# Reading a minibinder's interface with a DUF3368 protein

The target, a DUF3368 domain-containing protein from Oxalobacteraceae: MTSLIITDSRPLIDLAIADELDTLLALAPQMRVLIPDMVRHDLVAHVEIPGAPDVLEWIRANDGGNVSVLCTEEFEEFIVLRHNAAGTAAHGHNEHAAAEILGRELARGADAVILLLDDASAGHAPFLKNLPENVLLMSTCSYLDKLKSRRMRATVSALLQRFMTRGRPRIR

The starting design, a 65-residue helical minibinder: SPGESPDAFRARIVLTQMFLYQELKRRFGFTDAQIDAVVSRFLEAAENGGEDPDEVKARLIAELE

Predicted complex (target, then binder):
Amino acid sequence: MTSLIITDSRPLIDLAIADELDTLLALAPQMRVLIPDMVRHDLVAHVEIPGAPDVLEWIRANDGGNVSVLCTEEFEEFIVLRHNAAGTAAHGHNEHAAAEILGRELARGADAVILLLDDASAGHAPFLKNLPENVLLMSTCSYLDKLKSRRMRATVSALLQRFMTRGRPRIR
Amino acid sequence: SPGESPDAFRARIVLTQMFLYQELKRRFGFTDAQIDAVVSRFLEAAENGGEDPDEVKARLIAELE
């Protein structure tokens, strides 16, 4: 089973401020976290924002395991445009990078995907109107609420406790 | 599922519950209270009963159709 979380910068920053970044790893290794290179670039470009340094350190600490930063053609195109035109707006680029990763992973046979995007991003990205049934669009608050629901919270708390006390689940 | 670790099984329960919630809200227009009632039945069958989460979800959805 290949299950994925594809993230944006705002949810990562918000989770860092709330000291909840490790909730993204609550279902590891069954669910892996994918971060578009465009999103990491955005975090580096705004390292002065509270939470952004903590996200970058968290990515570094988990890279190569349950967190991956993925290359996108969207980021390569963004770099070219920024070089050629001052004030290139970032609007839509993060969502397009997420859409590129989503399309690639669905083509590779991903079983389930959580798109972790804020509501403002959802309004700017047309691909979000017709998501496949195996793709779940969630805000940060919705994600935390579902992980911390009455009965789901008990199940997730057991996984989180094992993760927090033992690190990553043992390979058999 | 045979050979599945307890942690992997619980992760599938959590994931399937999230998709069940979304389907009940999107397809059936249920309120959160109505969804909680269905989710409680899902958790009883999957978590306590050890039934396969995908099969439990499919069964519960079929009852609503």
């Amino acid at each position: 089973m290949t299950s994925l979380i594809i993230t944006d910068s705002r949810p990562l920053i918000d989770l860092a401020i709330a000291d909840e970044l490790d909730t993204l790893l609550a279902l590891a290794p069954q669910m892996r976290v994918l971060i578009p290179d465009m999103v990491r670039h955005d975090l580096v470009a705004h390292v002065e924002i509270p939470g952004a340094p903590d996200v970058l350190e968290w990515i570094r600490a988990n890279d190569g395991g349950n967190v991956s930063v993925l290359c996108t053609e969207e980021f390569e195109e963004f770099i070219v445009l920024r070089h050629n035109a001052a004030g290139t707006a970032a609007h839509g680029h993060n969502e397009h990078a997420a859409a590129e990763i989503l399309g690639r992973e669905l083509a590779r046979g991903a079983d389930a995907v959580i798109l972790l995007l804020d509501d403002a991003s959802a309004g700017h990205a047309p691909f979000l109107k017709n998501l496949p049934e195996n793709v779940l669009l969630m805000s940060t608050c919705s994600y935390l609420d579902k992980l911390k629901s009455r009965r789901m919270r008990a199940t997730v708390s057991a996984l989180l406790q094992r993760f927090m006390t033992r690190g990553r689940p043992r390979i058999r | 599922s045979p050979g599945e670790s307890p942690d992997a099984f619980r992760a599938r329960i959590v994931l399937t519950q999230m998709f069940l919630y979304q389907e009940l809200k999107r397809r059936f227009g249920f309120t959160d209270a109505q969804i909680d009632a269905v989710v409680s039945r899902f958790l009883e069958a999957a978590e306590n009963g050890g039934e396969d989460p995908d099969e439990v979800k499919a069964r519960l959805i079929a009852e609503l159709e």

The binder's first helix lies along a largely hydrophobic patch of the target, including helix residues L27, L147 and L159, strand residues A112 and L136, and loop residues M31 and M152. Charged target residues such as E133, K146, R151 and R162 border the site. Every structure and outcome here is computed rather than measured, with effects judged by comparing predicted interfaces.

## Step 1: Q22->Y + E47->H

Q22->Y + E47->H is predicted to be strongly unfavorable for binding. In the starting design, the binder's Q22 rests against target L136, while E47, on the second helix, hydrogen-bonds to target T155. The variant cannot be placed reliably, so neither substitution can be singled out.

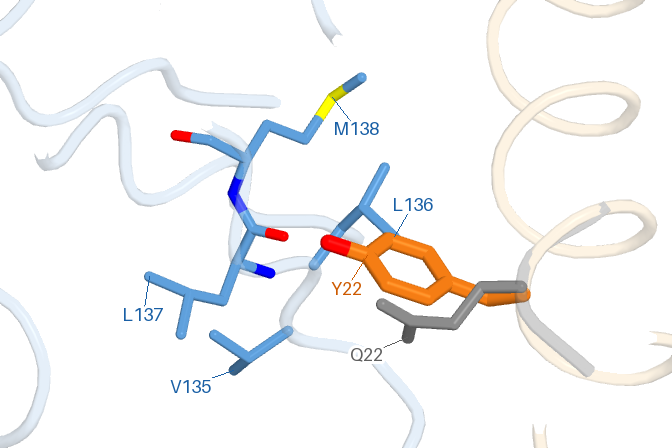
Q22->Y laid onto the earlier design's pose, with the old side chain gray, the new one orange and target V135, L136, L137 and M138 blue. Only one of the repeated predictions is pictured each time, with dashes for its possible hydrogen bonds; the text follows the consensus of the predictions, so the two can differ.

## Step 2: F19->I

With F19->I, the binder likely ranks far below the starting design. The phenylalanine lies against target A112, N134 and L136. Isoleucine is also hydrophobic, but it is smaller and branches next to the backbone, which may fit poorly here. No dependable model of the complex emerges to check this.

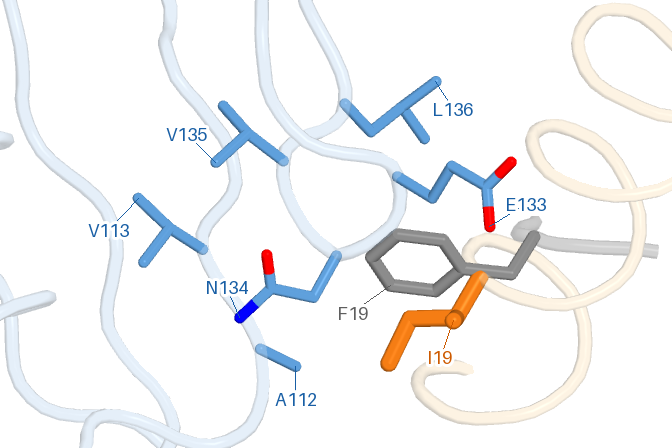
F19->I beside target A112, N134 and L136.

## Step 3: L15->I + M18->F

Engineered into the starting design, L15->I + M18->F loosens predicted binding. The binder's L15 meets target M31, and M18 reaches among target L136, Y143, K146 and L147. A rigid ring might not fit where flexible methionine does, but the variant's placement is uncertain and the substitutions come together.

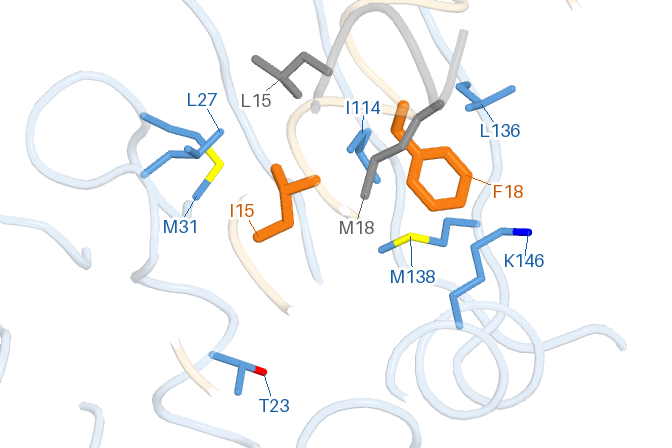
L15->I and M18->F among target L27, M31, L136 and K146.

## Step 4: E23->I

The E23->I form is predicted to grip the target much more tightly. E23, on the first helix, has no stable partner, and isoleucine only grazes target E133. The gains appear nearby: binder Q22 hydrogen-bonds to the backbone of target V135, and binder R27 forms a salt bridge with E133. Removing a negative charge plausibly lets the helix settle beside that glutamate. This becomes the best design so far.

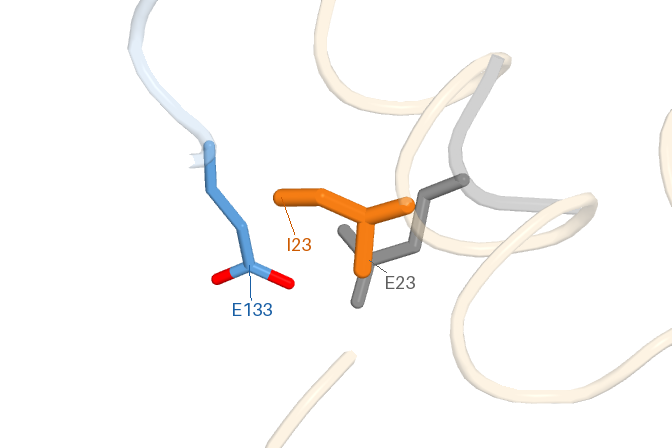
E23->I next to target E133.

## Step 5: F19->R

For F19->R, the prediction is much weaker binding than the best design so far. The binder's ring now covers target A112, I114, N134, V135 and L136. Arginine yields no trustworthy arrangement, perhaps because burying a charge on this mostly nonpolar surface is costly.

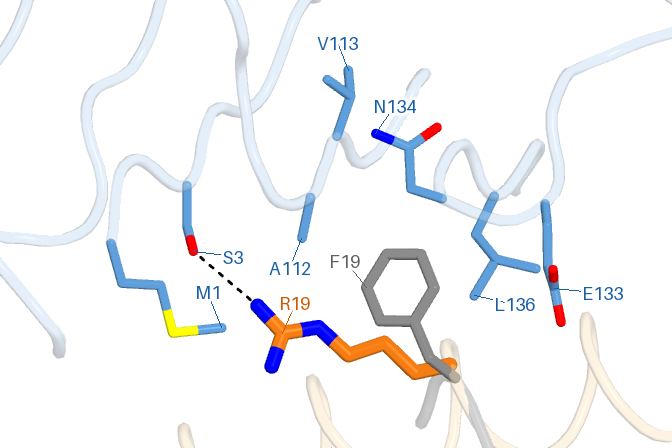
F19->R near target A112, V113, N134 and L136.

## Step 6: R26->I

If the binder takes R26->I, its complex is expected to form far less readily. R26, on the first helix, only brushes target V135. Isoleucine lies against target E133 and N134, but with the binder docked differently. Closer local contact need not mean a better interface overall.

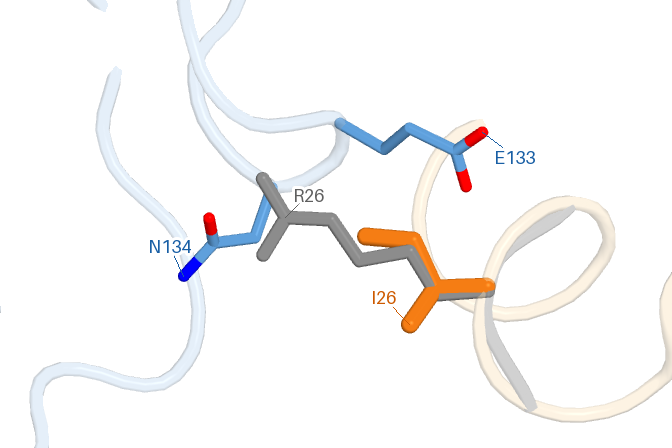
R26->I by target E133 and N134, with the old binder laid onto the new pose.

## Step 7: E47->I

E47->I is computed to be unfavorable for binding. The glutamate skims target T155, whereas isoleucine contacts target L159 and its backbone hydrogen-bonds to target R162. The binder shifts, pulling its D7 off target L159 and its R10 off target T155. New contacts, such as binder P6 with target F163, apparently do not compensate.

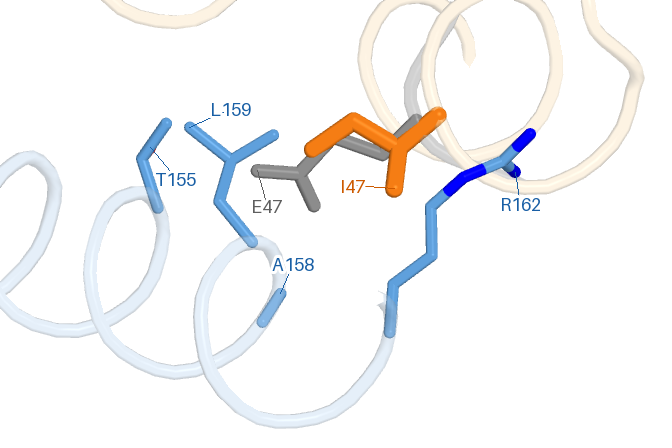
E47->I near target T155, L159 and R162, with the old binder laid onto the new pose.

## Step 8: R10->K + Y21->E

With R10->K + Y21->E, the binder likely ranks far above the best design so far. Both sit on the first helix. K10 keeps the contact with target T155 and adds L159. Where tyrosine simply leans on target K146, E21 offers an opposite charge and forms a salt bridge. Either could drive the gain, and both are carried forward.

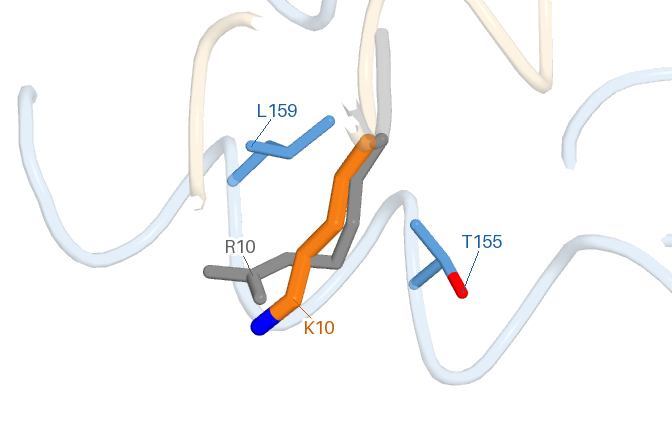
R10->K alongside target T155 and L159.

## Step 9: R27->A

Built into the best design so far, R27->A greatly loosens modelled binding. Alanine has neither the reach nor the charge to keep arginine's salt bridge with target E133. Binder Q22 also loses its hydrogen bond to the E133 backbone, and binder M18 leaves target L147, suggesting that the bridge steadies the first helix.

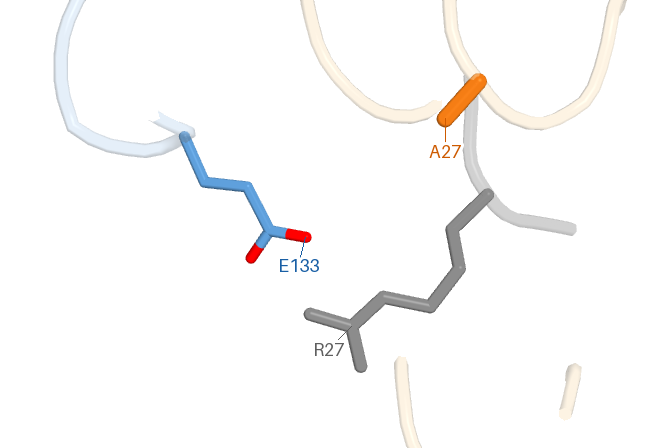
R27->A opposite target E133.

## Step 10: L15->I

The L15->I form is expected to hold the target more tightly. Isoleucine keeps leucine's contacts with target L27, Q30 and M31, and trades T2 for S3. Elsewhere, binder M18 gains target L136, F19 gains target V113, and R26 hydrogen-bonds to the backbone of target P132. The new shape may seat the helix better, and it is kept. This casts suspicion on M18->F in step 3, although the background differs.

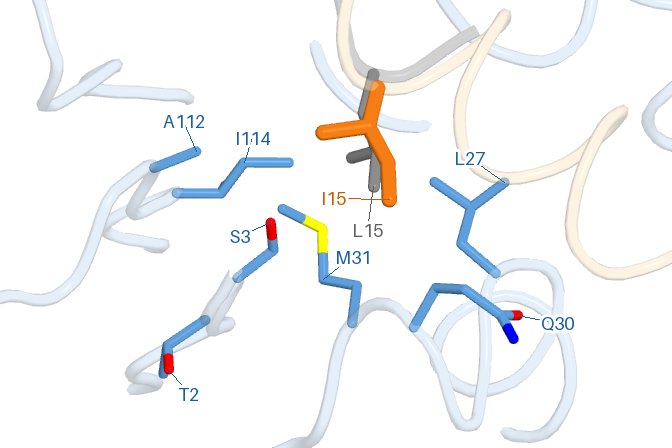
L15->I among target T2, S3, L27, Q30 and M31.

## Step 11: V14->T + V39->A

For V14->T + V39->A, computed binding is sharply weakened. Binder V14 nestles among target L27, M152 and T155. Threonine, similar in shape but polar, keeps L27 and hydrogen-bonds to target R150. On the second helix, A39 loses valine's faint contact with target R151. The binder shifts and sheds contacts at its D7 and K10. The hydroxyl may be responsible, but is not tested alone.

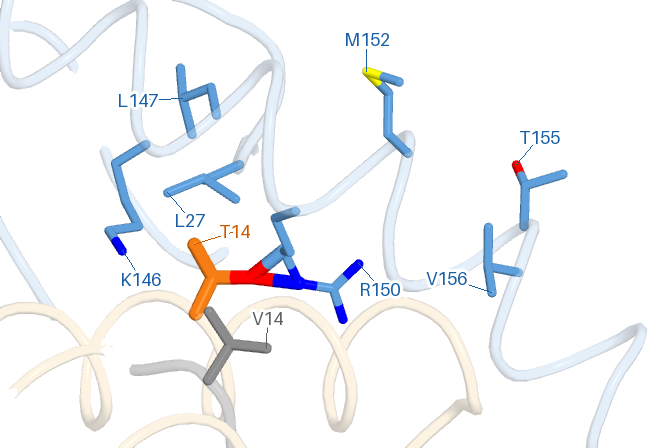
V14->T amid target L27, R150, M152 and T155.

## Step 12: Q22->N + S40->D

If the binder takes Q22->N + S40->D, its complex is predicted to form about as readily. The shorter N22 still meets target L136 and the E133 backbone, but drops the hydrogen bond to V135. On the second helix, D40 turns a glancing contact with target R151 into a salt bridge, while binder D36 loses its bridge to target R150. Gains and losses may cancel, and neither substitution is kept.

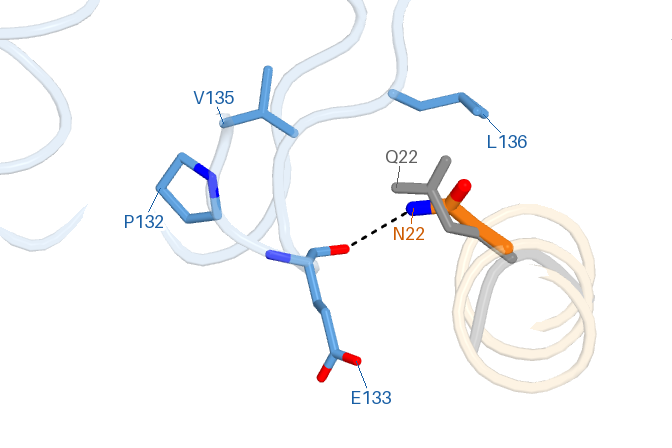
Q22->N beside target E133, V135 and L136.

## Step 13: R26->I

R26->I, on the updated background, is predicted to be highly unfavorable. By now the arginine hydrogen-bonds to the backbone of target L131 and P132 and lies along E133. Isoleucine's side chain cannot donate hydrogen bonds and finds no lasting contact. Together with step 6, this suggests that a long, polar side chain suits this spot.

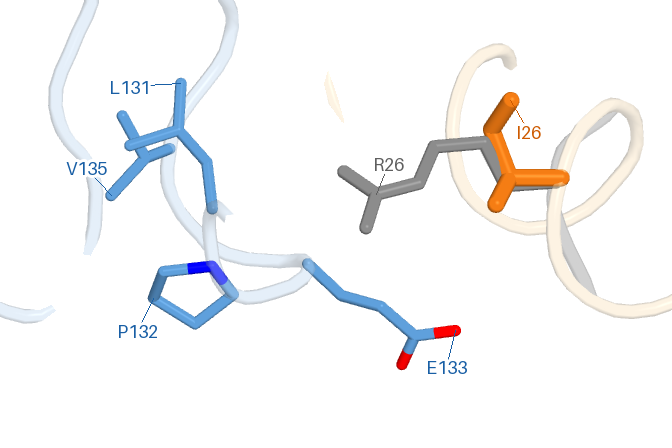
R26->I near target L131, P132, E133 and V135.

## Step 14: R27->N

With R27->N, the binder likely falls far below the best design so far. Asparagine is polar but short and uncharged, and the salt bridge to target E133 disappears, as does binder Q22's hydrogen bond to that residue's backbone. Polarity alone seems insufficient.

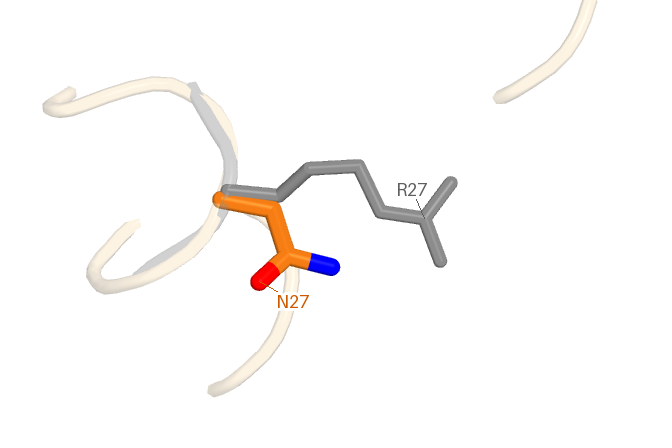
R27->N with the old binder laid onto the new pose and no target residue close enough to draw.

## Step 15: R27->P

Introduced into the best design so far, R27->P loosens predicted binding. The bridge to target E133 goes again, and binder F19 loses target V113. Proline can also disturb a helix, yet the penalty is smaller than for alanine or asparagine, a difference the contacts do not clearly explain.

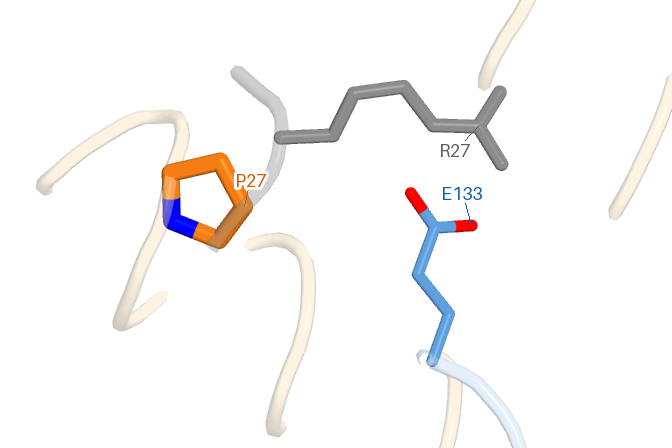
R27->P across from target E133.

## Step 16: Q22->N + E65->D

The Q22->N + E65->D form is modelled to grip the target about as tightly. N22 again holds target L136 and the E133 backbone while giving up V135. The binder's last residue, 65, makes no persistent contact as either acid. The shorter amide appears tolerated, but the best design so far stands.

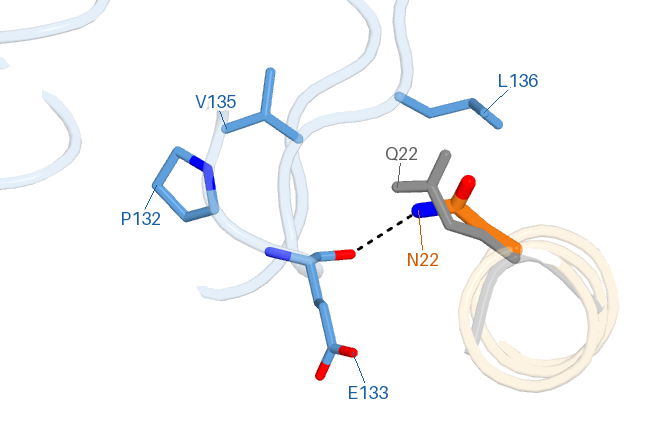
Q22->N with target P132, E133, V135 and L136.

## Step 17: F19->L

For F19->L, predicted binding is essentially unchanged. Leucine retains target A112 and N134 but not the ring's wider coverage, while binder E47 gains a hydrogen bond to target T155. Aromaticity therefore seems dispensable. Leucine branches farther from the backbone than isoleucine and suits helices better, which may explain the contrast with step 2, though the backgrounds differ. F19 stays.

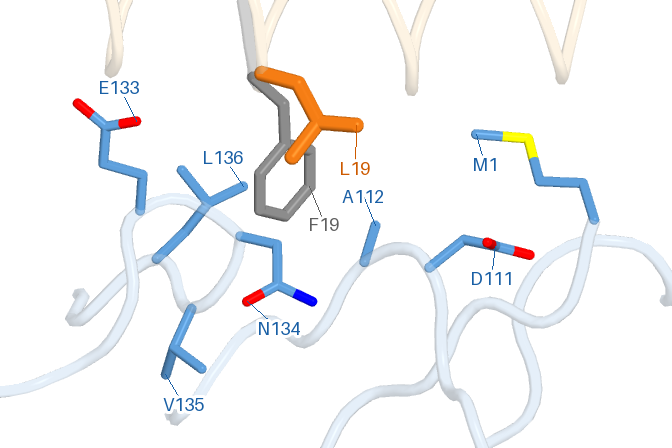
F19->L near target A112, N134, V135 and L136.

## Step 18: D54->F

If the binder takes D54->F, its complex is expected to form much less readily. D54, on the third helix, sits against target M1, which phenylalanine hardly reaches. Binder Q22 loses its hydrogen bonds to the backbone of target E133 and V135. The damage may be indirect, since the local change explains little.

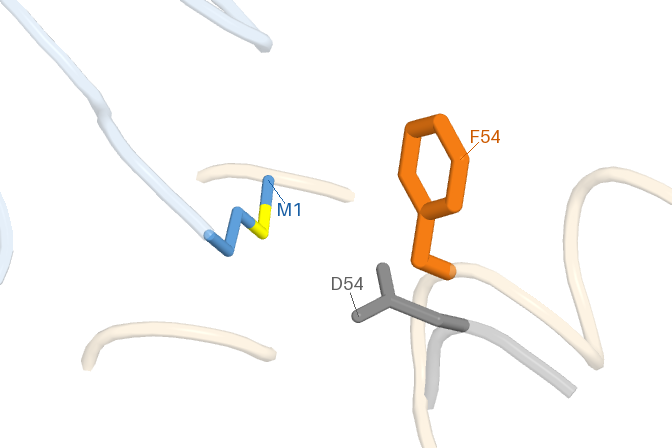
D54->F beside target M1.

## The best design and what this target wants

The best design overall comes from step 10 and carries R10->K + L15->I + Y21->E + E23->I. It is predicted to bind far better than the start, with a confidently modelled interface.

Its sequence: SPGESPDAFKARIVITQMFLEQILKRRFGFTDAQIDAVVSRFLEAAENGGEDPDEVKARLIAELE

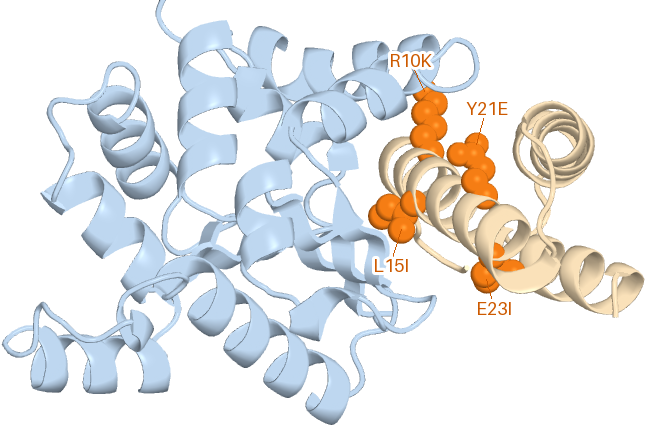
The final complex, with the target pale blue, the binder pale orange and side chains that differ from the start as orange spheres.

The predictions favor a first helix with a hydrophobic face of the right shape: V14 and I15 against target L27, M18 against target I114 and L136, and phenylalanine or leucine at 19 against target A112.

Around that face, they favor complementary polar groups. The target's E133 loop calls for binder R27 as a salt-bridge partner, R26 and an amide at 22 to hydrogen-bond to its backbone, and isoleucine rather than glutamate at 23. Binder E21, facing target K146, and K10, by target T155, are favored as a pair. On the other helices, binder D36 pairs with target R150 and R151, and D54 is worth keeping beside target M1.

The predictions argue against replacing binder R26 or R27 with shorter, uncharged residues, placing isoleucine or arginine at 19, and swapping the acids at 47 and 54 for hydrophobic side chains. Threonine at 14, phenylalanine at 18 and tyrosine at 22 are also suspect, though each appears only alongside another substitution.